A phenylalanine stood among the aromatic residues of a short helix near the amino terminus of the target, a CpXC domain-containing protein from Acinetobacter. It formed part of the site addressed by a helical minibinder of 65 residues.

Target sequence: MTYSYQWFSAPKEISIVCPVCQKEALFQFASVFHVEKKQDRIFFETHPAFETTTVYDSYTYTHKFCVIFYPALNSNPELKNFLECHKGLDNSVSHLIKDKGVVFCPSCLLKRKHILNWPQEAYYCIDYKGQLLWAFHRPAFVSIYDYIQAKIRDRHVAGHFIYLLHIPSHFLTQHARAEVSKKMRRLLLRV

Starting binder sequence: GQEEEFREIFRLFMEYLRENKSKMTEKEFREQFFSFLDMIALMMPEIYKKFLKEMEREFEEVLNE

The predicted pose of the binder on its target:
Amino acid sequence: MTYSYQWFSAPKEISIVCPVCQKEALFQFASVFHVEKKQDRIFFETHPAFETTTVYDSYTYTHKFCVIFYPALNSNPELKNFLECHKGLDNSVSHLIKDKGVVFCPSCLLKRKHILNWPQEAYYCIDYKGQLLWAFHRPAFVSIYDYIQAKIRDRHVAGHFIYLLHIPSHFLTQHARAEVSKKMRRLLLRV
Amino acid sequence: GQEEEFREIFRLFMEYLRENKSKMTEKEFREQFFSFLDMIALMMPEIYKKFLKEMEREFEEVLNE
């Protein structure tokens, strides 16, 4: 059981409240990469599939020219393969831009670029005594639910450990268990 | 609160890096750190903004040990 590697990876898709119909929607993060060479920047600045921006990277103390690509809106496999194989693209900058992506709602068929307001838009979210408990998606929410219900709580469960460490003690008390579990169960059964 | 939870998460991550440093190339080691930054930026955005430079500084110390 590799306790930490998969545990520290951000999900590619998360569940949000649809901005139009309020049902469960999927948010797929944009791909963000740095382009170092100036001649390559012109290609990305002029190509309609890409957005471009310059952000300060405090790790390197430099401004990075970043390209934002929305694979959920562009299904061209040749373009996707080009980006995966293109030398000089650096994807170590994705942490600098985590609010851009595409929302898709299967209920109302909304599909568009979306600026994420996280965790305020989380679909898997309950309120208990004025504090919000949220999860990235249904599997993470189920993992939290099982953890809260367990007689013996094991914080080292593979694949979901960081979600369990994120749970404030407010939700983990013995007297909170029944009400928190009930609220979570209702949300899980709604879909 | 959330700052105390962050410090526990960061301590565990740094312990993981120290325990596994010899099993990774420098590139893999840096990729673990950037993946962690991705998670914190998404999970705890206020903490990310506040502690980014501290996290970077401590990472460089472990990298150069």

Every structure and outcome described here reflects a computed view of the interface, and none was measured in a laboratory.

In the starting model, that phenylalanine, target F8, touched binder F13, F36 and M39. The binder's first helix also met target F161, I162 and L165. Its second helix ran past target S94 and H95 to an aromatic group comprising F29, W118, W134 and F136, and its third reached target Y59. Each mutant was compared with the parent sequence, meaning the best design at that point. Substitutions always refer to the binder.

For the E56Y mutant, binding was expected to be much stronger than that of the parent sequence. The glutamate, in helix 3, had rested against target Y59 but lay near the like charge of target D57. Tyrosine kept the Y59 contact and formed a hydrogen bond to target H95, while binder Y16, M43 and L52 gained contacts elsewhere. Relief of repulsion and the new bond probably both helped. E56Y was carried forward.

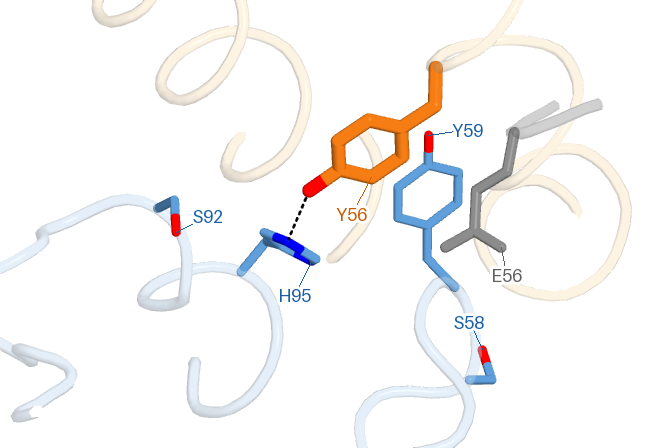
E56Y beside target Y59 and H95, with the old side chain in gray, the new one in orange and target residues in blue. Here and below, any dashes link polar atoms that lie close in one sampled model; the discussion ignores those that don't recur across predictions.

L42P was examined next, and the prediction was greatly reduced binding. The leucine, in helix 2, had lain against target F29 and F136, whereas the mutant could not be placed reliably on the target. Proline lacks a backbone amide hydrogen, so it may have distorted the helix as well as removing nonpolar surface. Leucine was retained.

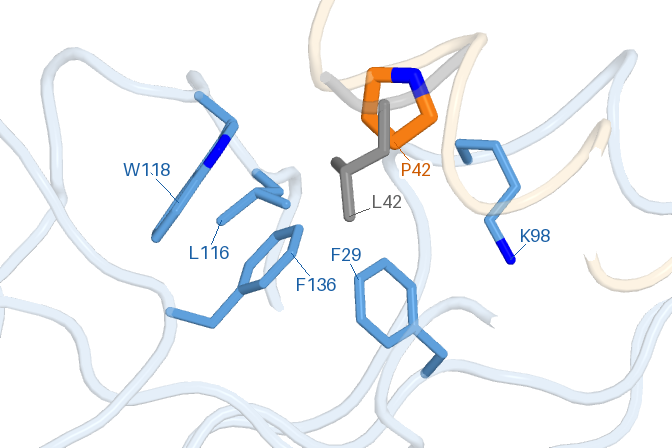
L42P, laid onto the earlier design's pose, near target F29, W118 and F136.

Q32E was flagged as a possible gain in affinity. Both glutamine and glutamate at this helix 2 position leaned on target Y5, and binder K53 lost its packing against target Y61. The substitution added a negative charge with little change in shape, but the contacts did not explain the gain. Q32E joined the parent sequence.

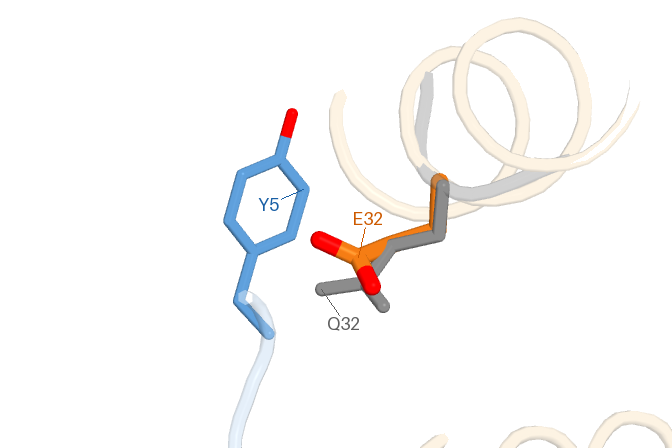
Q32E beside target Y5.

When the binder was modified by F36I, its predicted affinity fell sharply. Isoleucine, in helix 2, still touched target F8, as phenylalanine had. However, binder M39 lost target F8 and binder I9 lost target I162, although binder F13 and E60 found new contacts. A branched aliphatic side chain was apparently a poor replacement for one ring meeting another, and the mutant was discarded.

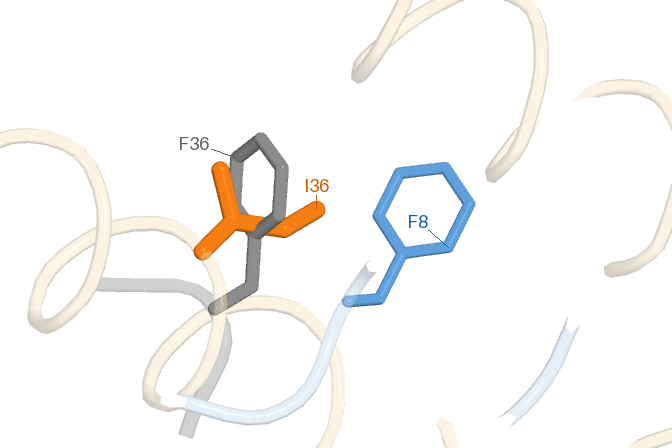
F36I beside target F8.

The L12I+D38M mutant was expected to bind more strongly than the parent sequence. In helix 1, residue 12 exchanged target W7 for Y3 while keeping F8. In helix 2, the aspartate's hydrogen bonds to target S94 and the H95 backbone, and its salt bridge to K98, gave way to methionine packing against all three, plus target A10 and F29. Broader packing may have outweighed polar bonds that required stripping water from a charge, but neither substitution was tested alone. Both were kept.

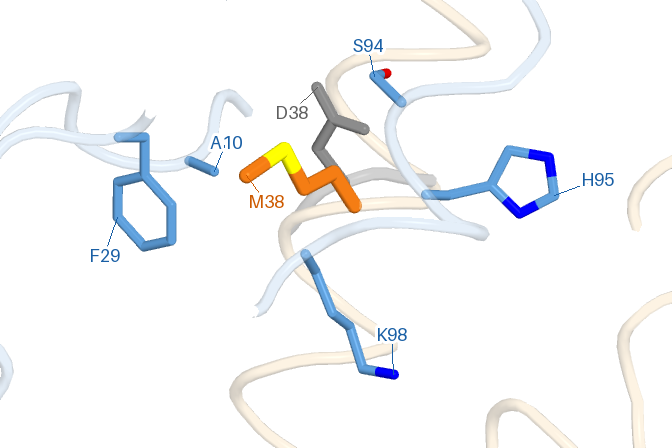
D38M among target A10, F29, S94, H95 and K98.

For L37T, the computed verdict was a large reduction in binding. Leucine in helix 2 had rested on target H95, which the shorter, more polar threonine only grazed. Binder Y48 also lost its hydrogen bond to that histidine. New interactions elsewhere, including a salt bridge from binder E5 to target R155, seemingly could not compensate for the looser fit around H95. The parent sequence stood.

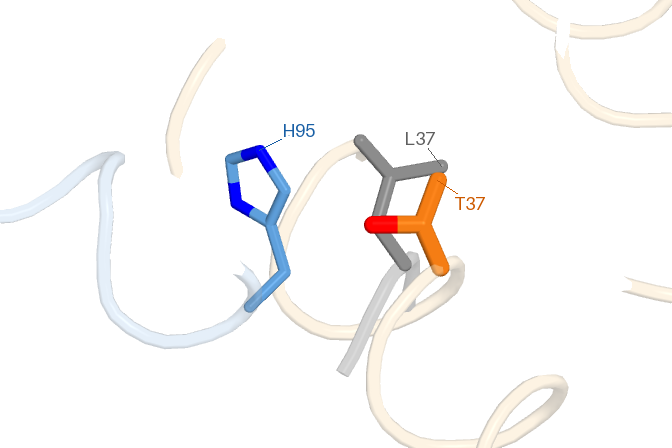
L37T beside target H95.

E8L+L42A was marked as a possible large loss of affinity. Binder E8, in helix 1, had made no consistent contact with the target, whereas binder L42 had touched target F29, K98, W118 and F136. No dependable bound arrangement emerged for the mutant. Shortening leucine to a methyl group was the likelier cause, although a contribution from E8L could not be excluded. Neither was adopted.

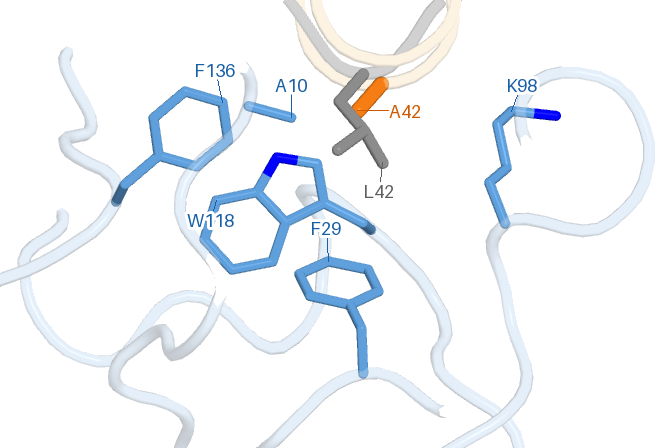
L42A, superimposed on the earlier design's pose, near target F29, K98, W118 and F136.

With L42Y+Y56N, the binder's modelled affinity dropped steeply. The pair replaced both the leucine facing the target's aromatic group and the tyrosine that engaged target Y59 and H95, and the binder's placement again became uncertain. Tyrosine may have been too bulky or polar at 42, and asparagine too short at 56, but the effects could not be separated. Both were set aside.

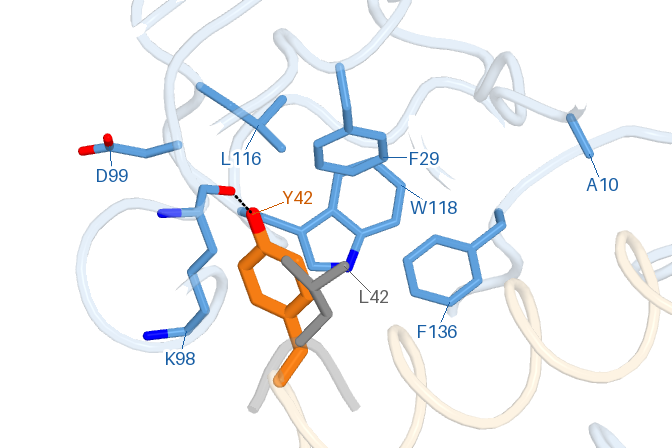
L42Y among target F29, K98, W118 and F136.

For the F36V mutant, binding was expected to be weaker than that of the parent sequence. Valine preserved the contact with target F8, so the loss presumably reflected the quality of packing without a ring. Side-chain volume alone was not a sufficient explanation, since the larger isoleucine had suffered a greater loss. Phenylalanine stayed.

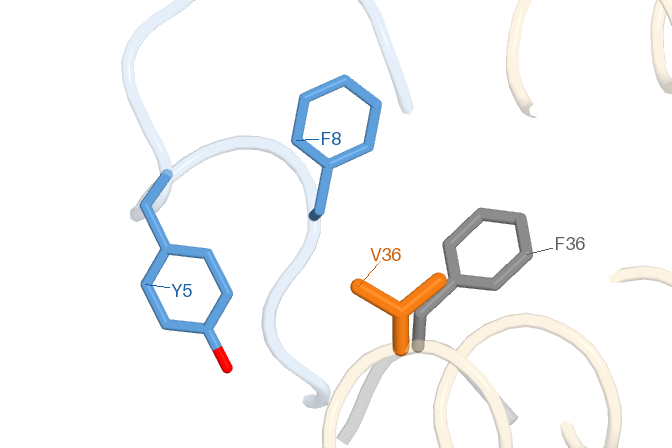
F36V beside target Y5 and F8.

I12M was then considered, and it was predicted to do little to binding. Isoleucine had touched target Y3 and F8; methionine kept F8 but reached F161 and L165 in place of Y3. One set of nonpolar neighbours appeared to be worth about as much as the other, and I12 remained.

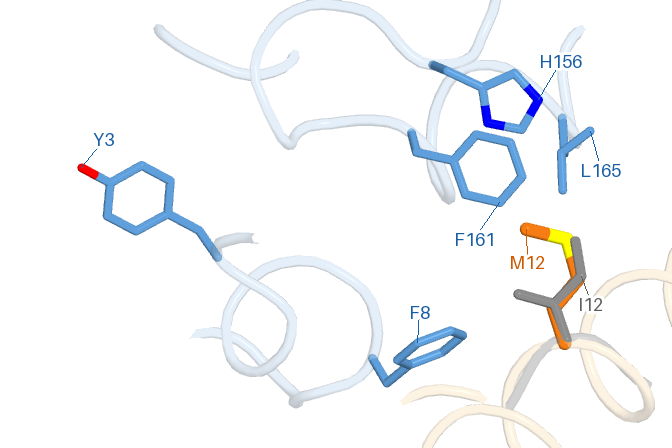
I12M among target Y3, F8, F161 and L165.

Y16M registered as a possible affinity gain. The tyrosine, in helix 1, had contacted target Y3, Y5 and F8, and methionine kept only Y3 and Y5. However, binder I9 now reached target F8, and binder N20 and M24 reached target Y5. The slimmer, flexible side chain may have let its neighbours settle against these rings. Y16M was carried forward.

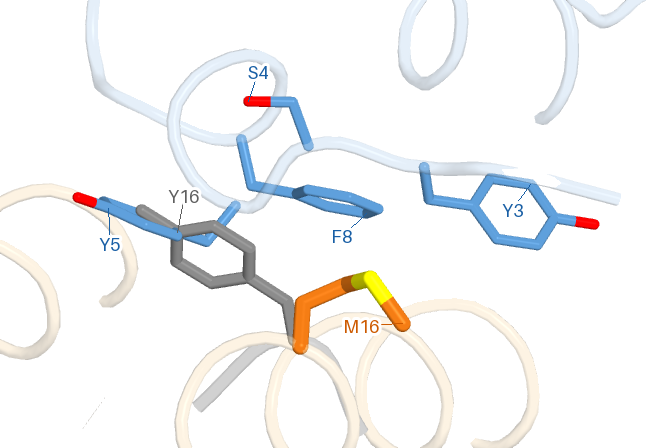
Y16M beside target Y3, Y5 and F8.

On introduction of F13Y, predicted affinity held about steady. Phenylalanine in helix 1 had met target Y5 and F8. Tyrosine met only F8, which also gained a contact from binder M39. The added hydroxyl seemed to be tolerated without offering an advantage, so the parent sequence was unchanged.

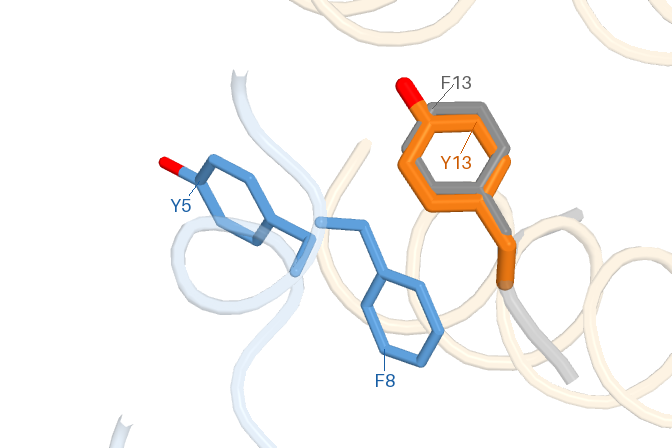
F13Y beside target Y5 and F8.

The F13L mutant was expected to bind more weakly than the parent sequence. Leucine likewise kept target F8 and lost Y5, and hydrogen bonds disappeared between binder E32 and target S9 and between the backbones of binder S35 and target A10. Because tyrosine had given up Y5 without penalty, the missing ring and those bonds were the more plausible causes. F13 was retained.

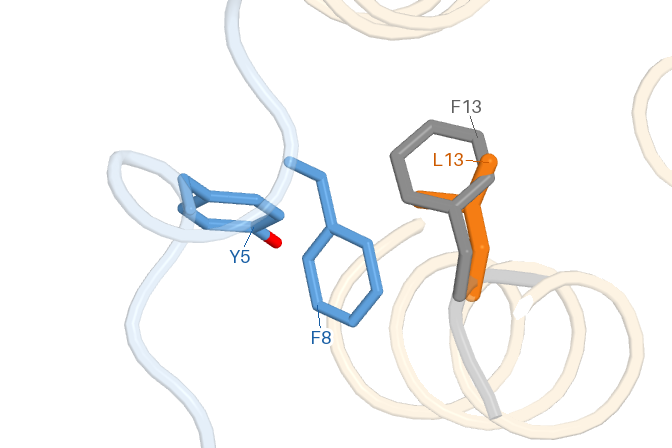
F13L beside target Y5 and F8.

The prediction for L17V+M43S was reduced binding. Leucine 17, in helix 1, had only brushed target Y5, and valine made no lasting contact. Methionine 43, in helix 2, had spanned target F136, I162 and H166, whereas serine touched only W134. A small polar residue probably suited this largely nonpolar surface poorly, though L17V may have shared responsibility. Neither was kept.

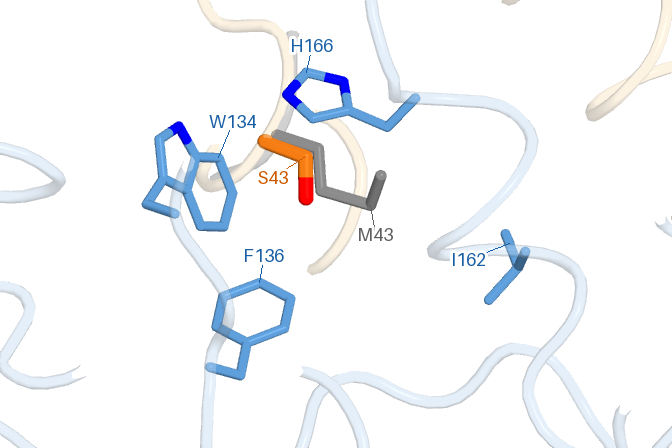
M43S among target W134, F136, I162 and H166.

K27H+M43W was flagged as a possible loss of affinity. At position 27 in helix 2, histidine failed to replace the lysine's hydrogen bond to the backbone of target E84. Tryptophan kept the methionine's partners and added target W134 and Y163, but binder M39 lost target I162. Either the missing bond or crowding by the indole could have outweighed the added contacts. The pair was rejected.

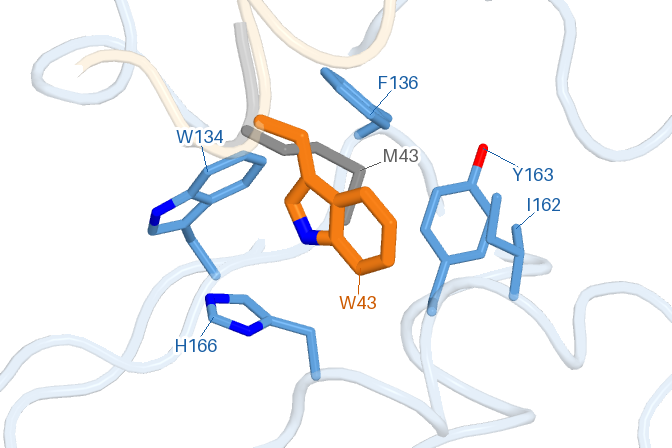
M43W among target W134, F136, I162, Y163 and H166.

When the binder carried M38D+Y48F, its computed affinity fell greatly. Aspartate recovered its polar bonds to target S94, H95 and K98 but surrendered the methionine's contacts with A10 and F29. In helix 3, phenylalanine still lay against target H95 but lacked the hydroxyl that had bonded to it. Binder E31, A41 and L42 also lost contacts. The result agreed with a preference for methionine at 38, although the lost hydroxyl could also have mattered. Neither substitution was adopted.

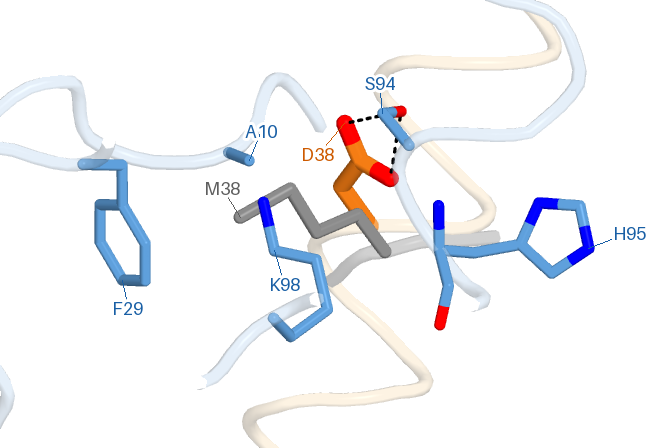
M38D among target A10, F29, S94, H95 and K98.

For the M44I mutant, binding was expected to be on par with that of the parent sequence. This loop residue kept target H166 and added L165. Binder Q2, I9 and M16 gained contacts, while binder M43 lost target I162. The changes apparently amounted to little overall, and methionine stayed.

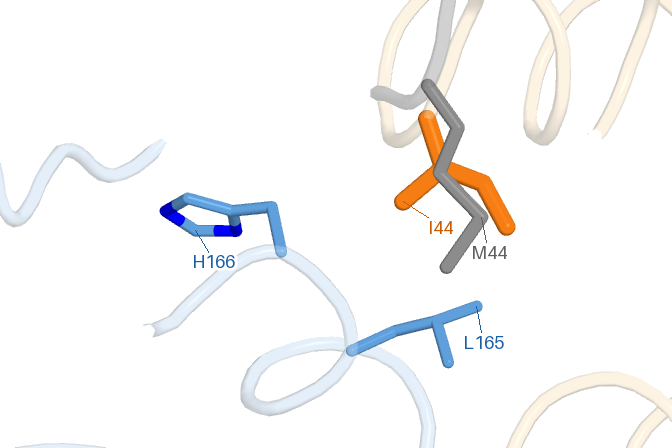
M44I beside target L165 and H166.

F36I was examined again, now in the updated parent sequence, and the prediction was greatly reduced binding. Isoleucine scarcely reached target F8, where phenylalanine had made steady contact. Binder I9, M16 and N20 also lost target F8, Y3 and Y5, respectively, suggesting that the ring at 36 helped to seat helix 1 in this background. F36 was kept.

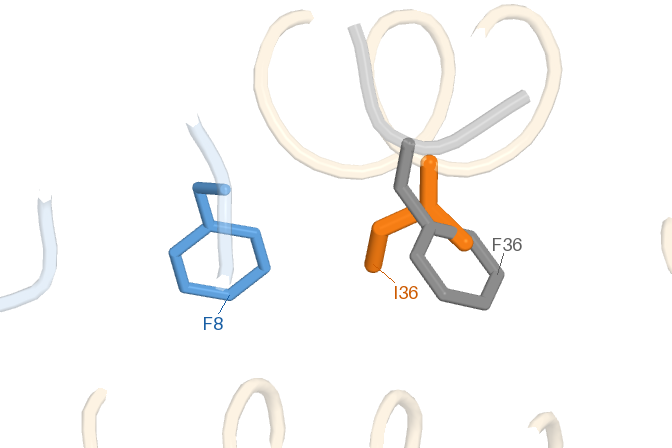
F36I beside target F8.

The best design overall was L12I+Y16M+Q32E+D38M+E56Y. It was predicted to bind far better than the starting design, and its interface was modelled with confidence.

Final binder sequence: GQEEEFREIFRIFMEMLRENKSKMTEKEFREEFFSFLMMIALMMPEIYKKFLKEMYREFEEVLNE

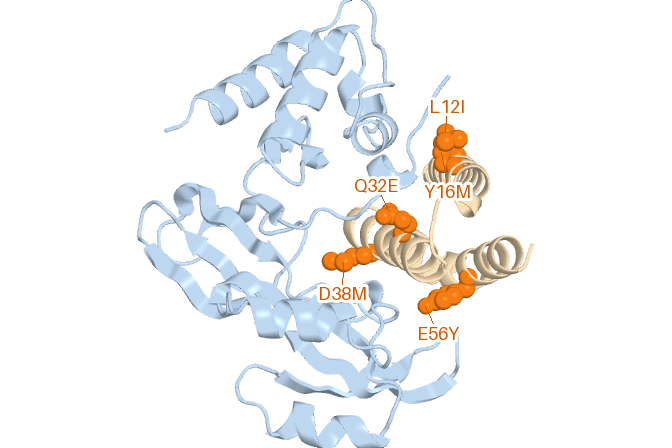
The whole final complex, with the target in pale blue, the binder in pale orange and side chains that differ from the start as orange spheres.

Taken together, the predictions favored a largely nonpolar binding face with a few well-placed hydrogen bonds. Against target Y3, Y5 and F8, they favored phenylalanine at binder position 36, an aromatic ring at 13, and methionine over tyrosine at 16. Glutamate was preferred to glutamine at 32, for reasons that remained unclear. Against target F29, W118, F136 and I162, the best models had leucine at binder position 42 and methionines at 38 and 43, although the evidence for both methionines came only from double mutants. Around target H95, the predictions favored leucine at binder position 37 and a hydrogen-bonding tyrosine at 56, and possibly another at 48. Binder positions 12 and 44 accepted either isoleucine or methionine.

The predictions disfavored branched aliphatic replacements for the rings at 13 and 36, threonine at 37, proline at 42, and a negative charge at 56 beside target D57. Alanine or tyrosine at 42, serine or tryptophan at 43, and aspartate at 38 also appeared in mutants predicted to bind more weakly, each alongside a second substitution. Additional contacts did not by themselves improve predicted binding, which seemed to depend more on how well each side chain fitted and whether its neighbours stayed in place.